Interviewer: The target is a glycosyltransferase family 4 protein from an uncultured Acetatifactor species: MQKHLGGYDRDEESLTVRLKTKNRERVSRYVFVGRIESLKGIELLLRAWKQVEKNQGEDAPKLMVCGMGPMEEWCKDYIEINDLKTVEMRGFVPNGEIRRILAESRALILPTQWYEGFPMAILEAYSVGIPVICSDLGNAGSMVVEGVTGLKFRYDSSEDLAYKISLLEDRPFTVSREMVRQYSASANYLQLMEIYRDAVSRVSGSE

The starting nanobody, numbered sequentially along its chain, is: QVQLQESGGGLVQAGGSLRLSCAASGNTSGINQMGWYRQAPGKEREFVAAIILFNLTVYADSVKGRFTISRDNAKNTVYLQMNSLKPEDTAVYYCASDNNRYWGQGTQVTVSS

Computed backbone of the complex, before any changes:
């Protein structure tokens, strides 16, 4: 029996839990979820957000940063120094609440700067029907289909990230129920393969 | 640089089948997603199918159940098996790789009624 990651594929009714609450108009808000550290790309994200606020002024979308980590003070300083008005540092957010936040948002931003394993945050975003804007690296980039489940930016370009945000602001879209179903059925297998590869790597490369 | 070469297009009657191929060459290490898009005259290019990590597949609603994407990693080649073809499937089919950074030149598929 295949175990479903995060409970996203218990059956079609489980996958539609969010959809039963009637369609809500999503606010112009983007969400980062993860550790506040260099390899998760928070610095590049905030540099991009400076451009977003410059480009869109009073109409700029909001950015919610959910997580904790060693770069929290750097983020707060950057926000203050650059007078960023639309960024909220939320700190720790319980897992149960993350889905609710994502469901009300325009997109998840996953600006990873390294070749990460399987990013569960992408599956969480898809499960509530929102697209992902992610860097074009590793498994994260490979899980996003441009113009269908999200948008991808060049991993080292804050300008390209800002551009992709502007594209989604101009023409917002959601991830269809069929796409959610396709990814949900496969997520358990991918998570198991990631765990297996990680275990093998620890045995062979103990240094 | 990655180069993509499509082949296998042609003329086929409605209800028929066709198999497209896309061979990747050059610096192909790190390519984890390949897919197919199509463009009919006067229309925007649209998504058809993609194969991603560990042979997971994603299809446009209009082709699901009729088209099958697969990959031969040893040959760096992706295939699109197109069954139960309809006149609406007539288009130039493009192979794309790596976040649509690389594109082939396209192969014409024409489905006659």
């Amino acid at each position: 029996m295949q175990k479903h990651l995060g409970g996203y594929d218990r059956d079609e009714e489980s996958l539609t839990v969010r959809l039963k609450t009637k369609n809500r108009e999503r606010v112009s808000r983007y969400v980062f979820v993860g550790r506040i550290e260099s390899l998760k790309g928070i610095e590049l994200l905030l540099r991009a957000w400076k451009q977003v606020e410059k480009n869109q002024g009073e109409d700029a979308p909001k950015l919610m940063v959910c997580g904790m980590g060693p770069m929290e003070e750097w983020c707060k300083d950057y926000i203050e120094i650059n007078d960023l008005k639309t960024v909220e540092m939320r700190g720790f957010v319980p897992n149960g609440e993350i889905r609710r936040i994502l469901a009300e948002s325009r997109a998840l931003i996953l600006p990873t700067q390294w070749y990460e394993g399987f990013p569960m945050a992408i599956l969480e975003a898809y499960s509530v029907g929102i697209p992902v804007i992610c860097s074009d690296l590793g498994n994260a980039g490979s899980m996003v289909v441009e113009g269908v489940t999200g948008l991808k930016f060049r991993y080292d370009s804050s300008e390209d990230l800002a551009y992709k945000i502007s594209l989604l602001e101009d023409r917002p879209f959601t991830v269809s129920r069929e796409m959610v179903r396709q990814y949900s059925a496969s997520a358990n297998y991918l998570q198991l393969m990631e765990i297996y590869r990680d275990a093998v790597s620890r045995v062979s490369g103990s240094e | 640089q990655v180069q993509l070469q499509e082949s296998g297009g042609g003329l086929v009657q409605a209800g028929g089948s066709l198999r497209l191929s896309c061979a990747a060459s050059g610096n192909t290490s790190g390519i984890n997603q390949m897919g197919w898009y199509r463009q009919a005259p006067g229309k925007e290019r649209e998504f058809v199918a993609a194969i991603i990590l560990f042979n997971l597949t994603v299809y446009a609603d209009s082709v699901k159940g009729r088209f099958t994407i697969s990959r031969d990693n040893a040959k760096n080649t992706v295939y699109l098996q197109m069954n139960s073809l309809k006149p609406e499937d007539t288009a130039v089919y493009y192979c794309a790789s790596d976040n649509n950074r690389y594109w082939g030149q396209g192969t014409q598929v024409t489905v006659s009624s």

Designer: Every structure and outcome here is computed, not measured.

Interviewer: The first step is I52A/L56F/R101H. What do those binder residues touch?

Designer: I52 rests against target Y183, L56 against S186, and R101 grazes D136. The variant comes out behind in the prediction, with no reliable pose. Shortening I52 may cost packing, but the substitutions can't be separated.

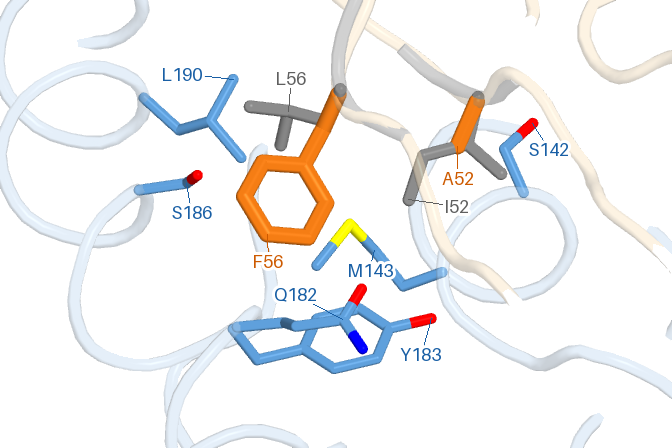
I52A/L56F overlaid on the earlier pose near target Y183 and S186, with old side chains gray, new ones orange and target residues blue. These views use one predicted model apiece and draw its polar contacts as dashes; the text counts only contacts that most of the models share.

Interviewer: What about N32D/R101K, again from the start?

Designer: N32 and R101 only brush target S142 and D136, respectively. Predicted binding is reduced. The binder can't be placed with confidence, and such faint contacts don't explain why.

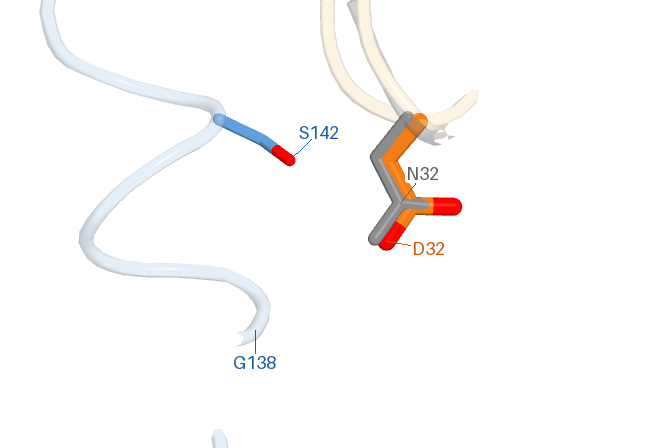
N32D overlaid on the earlier pose, beside target G138 and S142.

Interviewer: And N32G/I52Q?

Designer: N32 sits at the edge of target S142, and I52 lies on Y183. This scores below the start and yields no dependable pose. Polar glutamine may suit that aromatic ring poorly, or glycine may loosen CDR1.

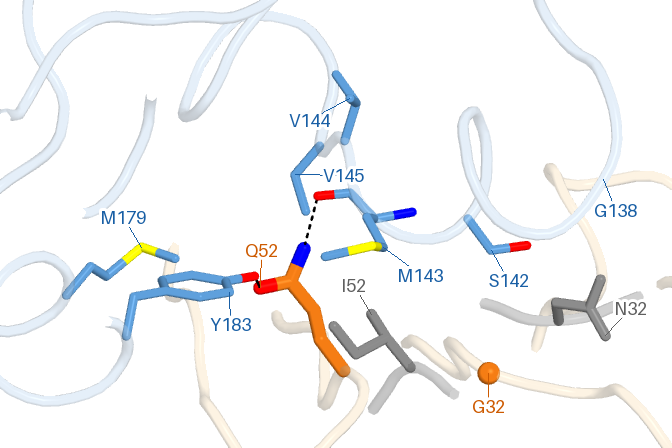
N32G/I52Q with target S142, M143 and Y183.

Interviewer: How does Y59I/N100V fare?

Designer: Y59 lightly touches target M179 and Q182, and N100 skims E146. The pair comes out ahead in the prediction and becomes the current lead. I59 keeps the same faint contacts, while V100 settles against target K152, plausibly using the lysine's hydrocarbon stem. Binder Y37 gains a hydrogen bond to the target's E146 backbone, D98 one to S142, and E44 a salt bridge to R171, although binder K64 and N99 lose some packing.

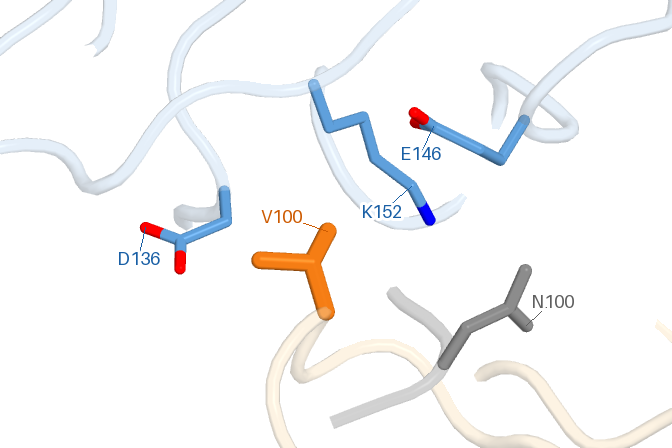
N100V with target D136, E146 and K152.

Interviewer: From that lead, what does N32E/D98F do?

Designer: N32 grazes target S142, and D98 hydrogen-bonds to it. The variant is predicted to bind much more weakly, and its placement is uncertain. Phenylalanine can't make that bond, which may contribute.

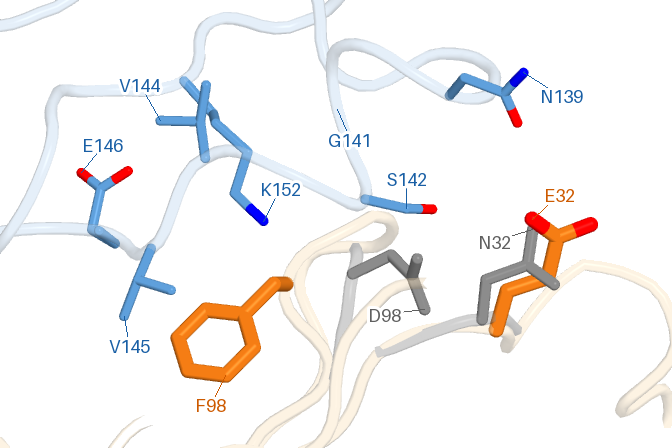
N32E/D98F overlaid on the earlier pose, near target S142 and K152.

Interviewer: And Q33Y/V100K?

Designer: Q33 hydrogen-bonds to the target backbone at S142 and V144, and V100 leans on K152. The pair is expected to hurt badly. No trustworthy pose emerges, but tyrosine may not fit glutamine's place, and lysine could repel target K152.

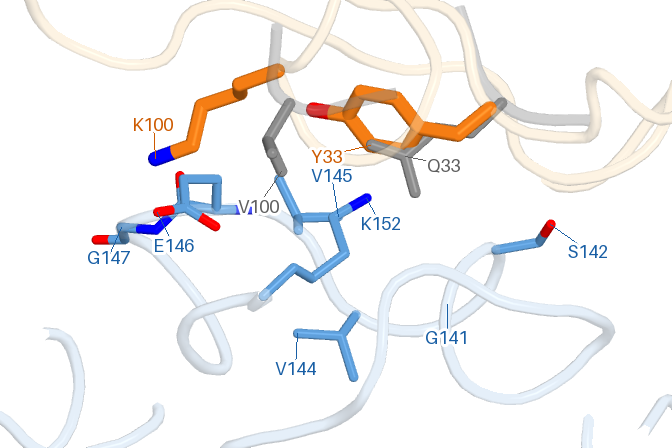
Q33Y/V100K overlaid on the earlier pose, near target S142, V144 and K152.

Interviewer: What happens with T57P?

Designer: T57, in CDR2, has only a glancing contact with target Q182. Predicted binding is improved, so P57 is carried forward. Proline touches no more than threonine does, but binder L53 gains a backbone-to-backbone hydrogen bond with target S142, N32 nestles against that serine, and F54 reaches target M193. Proline restricts the backbone, so it may favor a loop shape that positions other residues better.

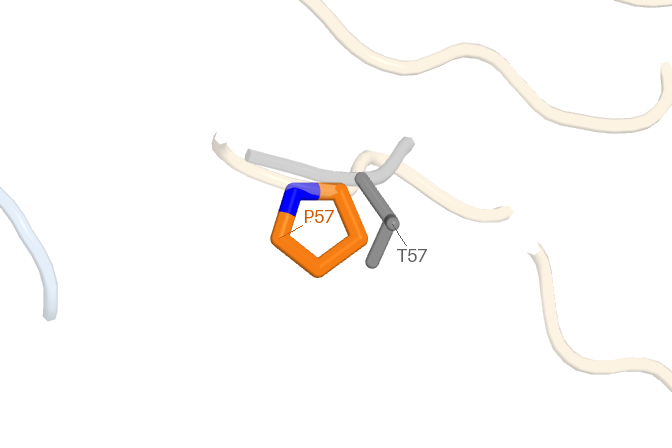
T57P, with no target residue close enough to be drawn.

Interviewer: The next step is L53F/F54I.

Designer: Besides its backbone bond, L53 contacts target N139 and S142, while F54 covers Y189, L190, M193 and R197. This scores below the current lead. F53 meets target N139, L190, M193, E194 and R197 but leaves S142, and I54 retains only R197. Losing the S142 bond may outweigh the new packing.

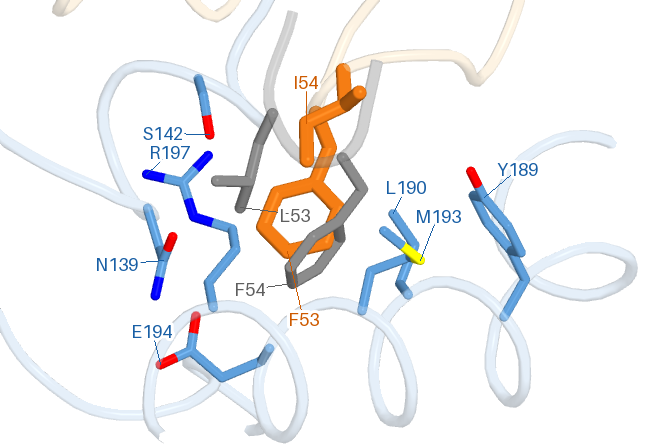
L53F/F54I with target N139, S142, L190, M193 and R197.

Interviewer: What about F54G/N99R/R101Y?

Designer: F54 lies along that same target stretch, N99 brushes D136, and R101 presses against target R154, positive beside positive. The variant comes out far ahead in the prediction and is the new lead. Y101 lies against target R154, D160 and K164 and hydrogen-bonds to D160, while G54 and R99 hardly touch the target. Binder Q33 gains a hydrogen bond to target K152, and the bonds from N32 and L53 to target S142 rearrange. Replacing charge repulsion with aromatic packing is a likely reason, though the three substitutions aren't separated.

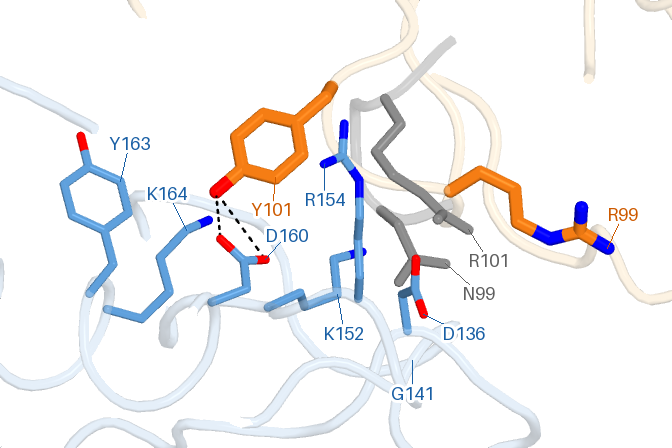
N99R/R101Y with target D136, R154, D160 and K164.

Interviewer: On that design, how does L56Y/P57T do?

Designer: L56 now sits against target Y189 and L190, and P57 skims Q182. Predicted binding is sharply reduced. Y56 contacts target S186 instead, and binder Q33 loses its packing against target S142. Both the lost leucine contacts and the freer backbone could matter.

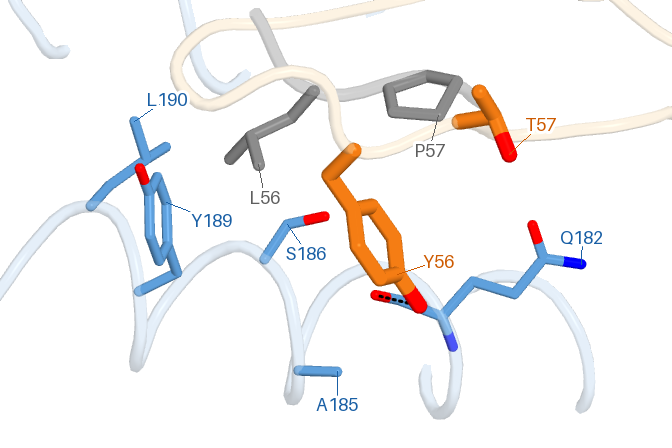
L56Y/P57T with target Q182, S186, Y189 and L190.

Interviewer: And L56N alone?

Designer: It replaces the same leucine on target Y189 and L190, and scores far below the current lead. There is no reliable pose, but a polar amide probably makes a poor partner for that hydrophobic patch.

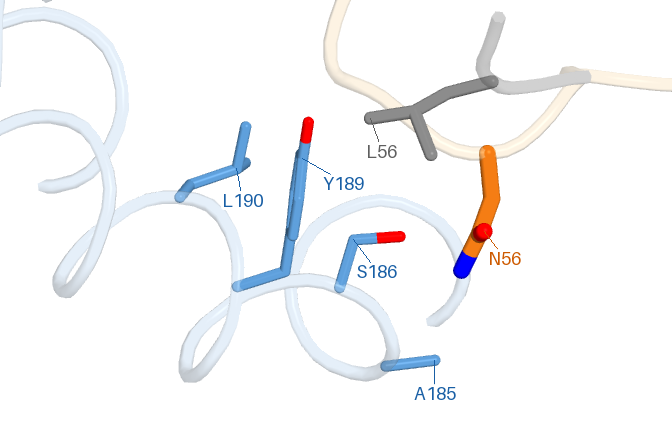
L56N overlaid on the earlier pose, near target Y189 and L190.

Interviewer: What does Y101L do?

Designer: Y101 spans target R154, D160 and K164, hydrogen-bonding to D160. The variant is predicted to bind far more weakly. The pose shifts, L101 lands on target Y8, and binder V100 loses its hold on target D136 and K152. Hydrophobicity alone seems insufficient here without the ring or its hydroxyl.

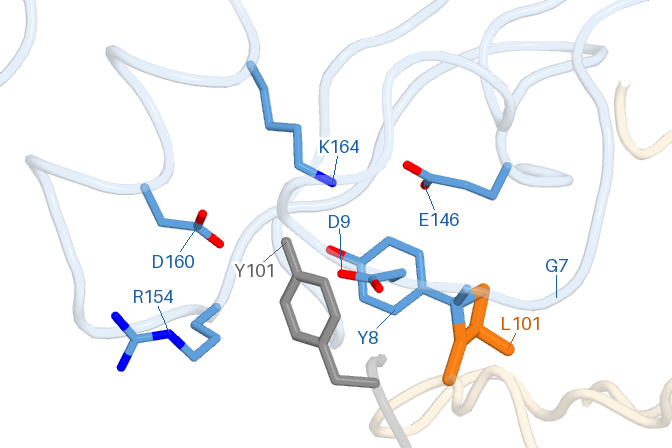
Y101L with target Y8, R154, D160 and K164.

Interviewer: How about N32D/I52P?

Designer: N32's backbone hydrogen-bonds to target S142, and I52 rests on Y183. This comes out far behind in the prediction, without a settled placement. Proline may distort CDR2, or the added charge may be unwelcome.

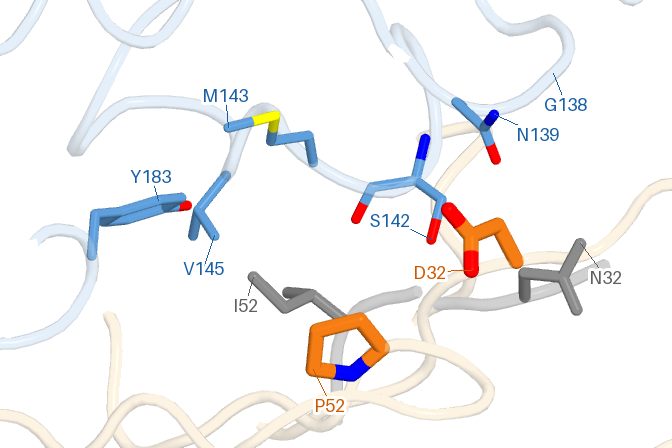
N32D/I52P overlaid on the earlier pose, near target S142 and Y183.

Interviewer: And I59Y, restoring the starting residue?

Designer: I59 now hydrogen-bonds to target Q182 through its backbone. Predicted binding is essentially unchanged, and the lead keeps I59. Tyrosine makes the same bond, which needs no particular side chain. That hints that N100V matters more in their shared step, although the surrounding design differs.

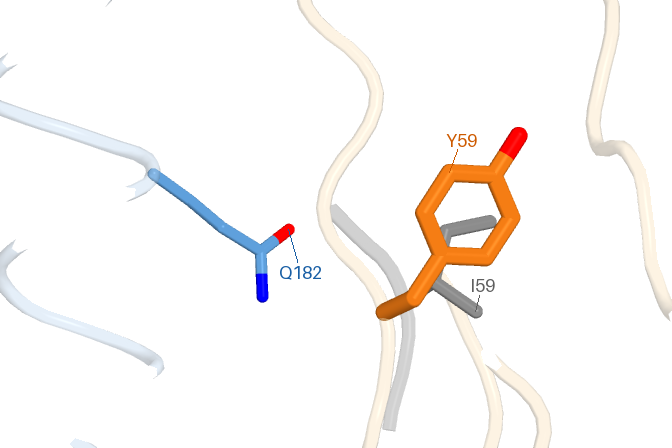
I59Y with target Q182.

Interviewer: What happens with Q33D?

Designer: Q33 hydrogen-bonds to target K152 and to the backbone of S142 and V144. The substitution is expected to hurt greatly, and no dependable pose results. Aspartate is shorter and lacks the amide's hydrogen-bond donor, so it probably can't maintain that network.

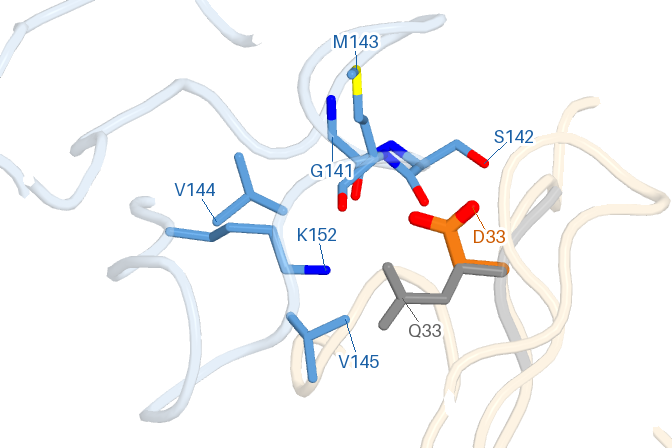
Q33D overlaid on the earlier pose, near target S142, V144 and K152.

Interviewer: And N55S/I59R?

Designer: N55 grazes target Y189, and I59 has its backbone bond to Q182. The pair scores far below the current lead and can't be placed reliably. These contacts don't explain the drop, and either substitution could be responsible.

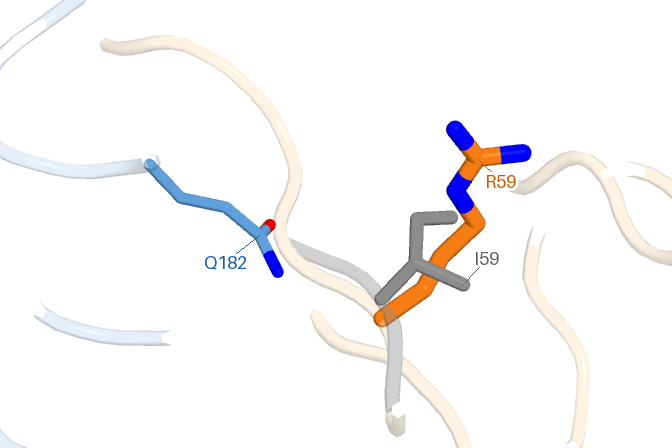
I59R overlaid on the earlier pose, beside target Q182.

Interviewer: Which design is best overall?

Designer: The one carrying F54G/T57P/Y59I/N99R/N100V/R101Y. It is predicted to bind far more tightly than the start, with a confidently modelled interface: QVQLQESGGGLVQAGGSLRLSCAASGNTSGINQMGWYRQAPGKEREFVAAIILGNLPVIADSVKGRFTISRDNAKNTVYLQMNSLKPEDTAVYYCASDRVYYWGQGTQVTVSS

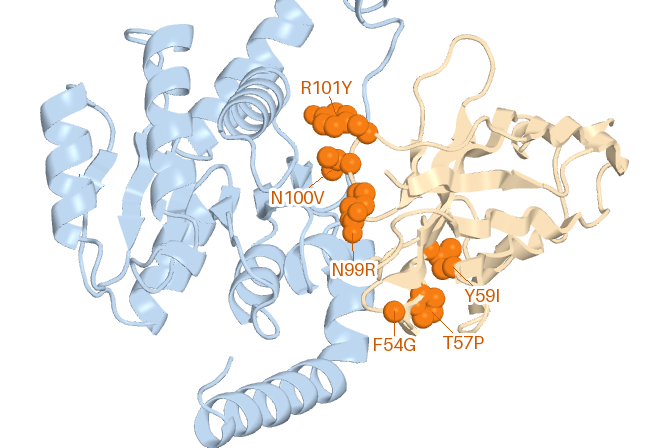
The whole final complex, with the target pale blue, the binder pale orange and side chains that differ from the start as orange spheres.

Interviewer: So what does this target want from a binder?

Designer: In CDR1, the predictions favor glutamine at 33, long enough to hydrogen-bond to target K152 and the backbone at S142 and V144. In CDR3, they favor tyrosine at 101 across target R154, D160 and K164, and probably a compact hydrophobic residue at 100 against K152.

In CDR2, they favor proline at 57, apparently for loop shape, and leucine at 56 on target Y189 and L190. Aliphatic residues also seem preferred at 52, on target Y183, and 53, on N139 and L190, though that evidence comes from combined substitutions. Position 54 needs no large side chain, and 59 accepts isoleucine or tyrosine. Framework Y37, F47 and K64 contact the target too, but are untested.

The predictions argue against aspartate at binder position 33, asparagine at 56 and leucine at 101. More tentatively, they discourage placing positive charge directly against target K152 or R154, or disturbing the hydrogen bonds around target S142.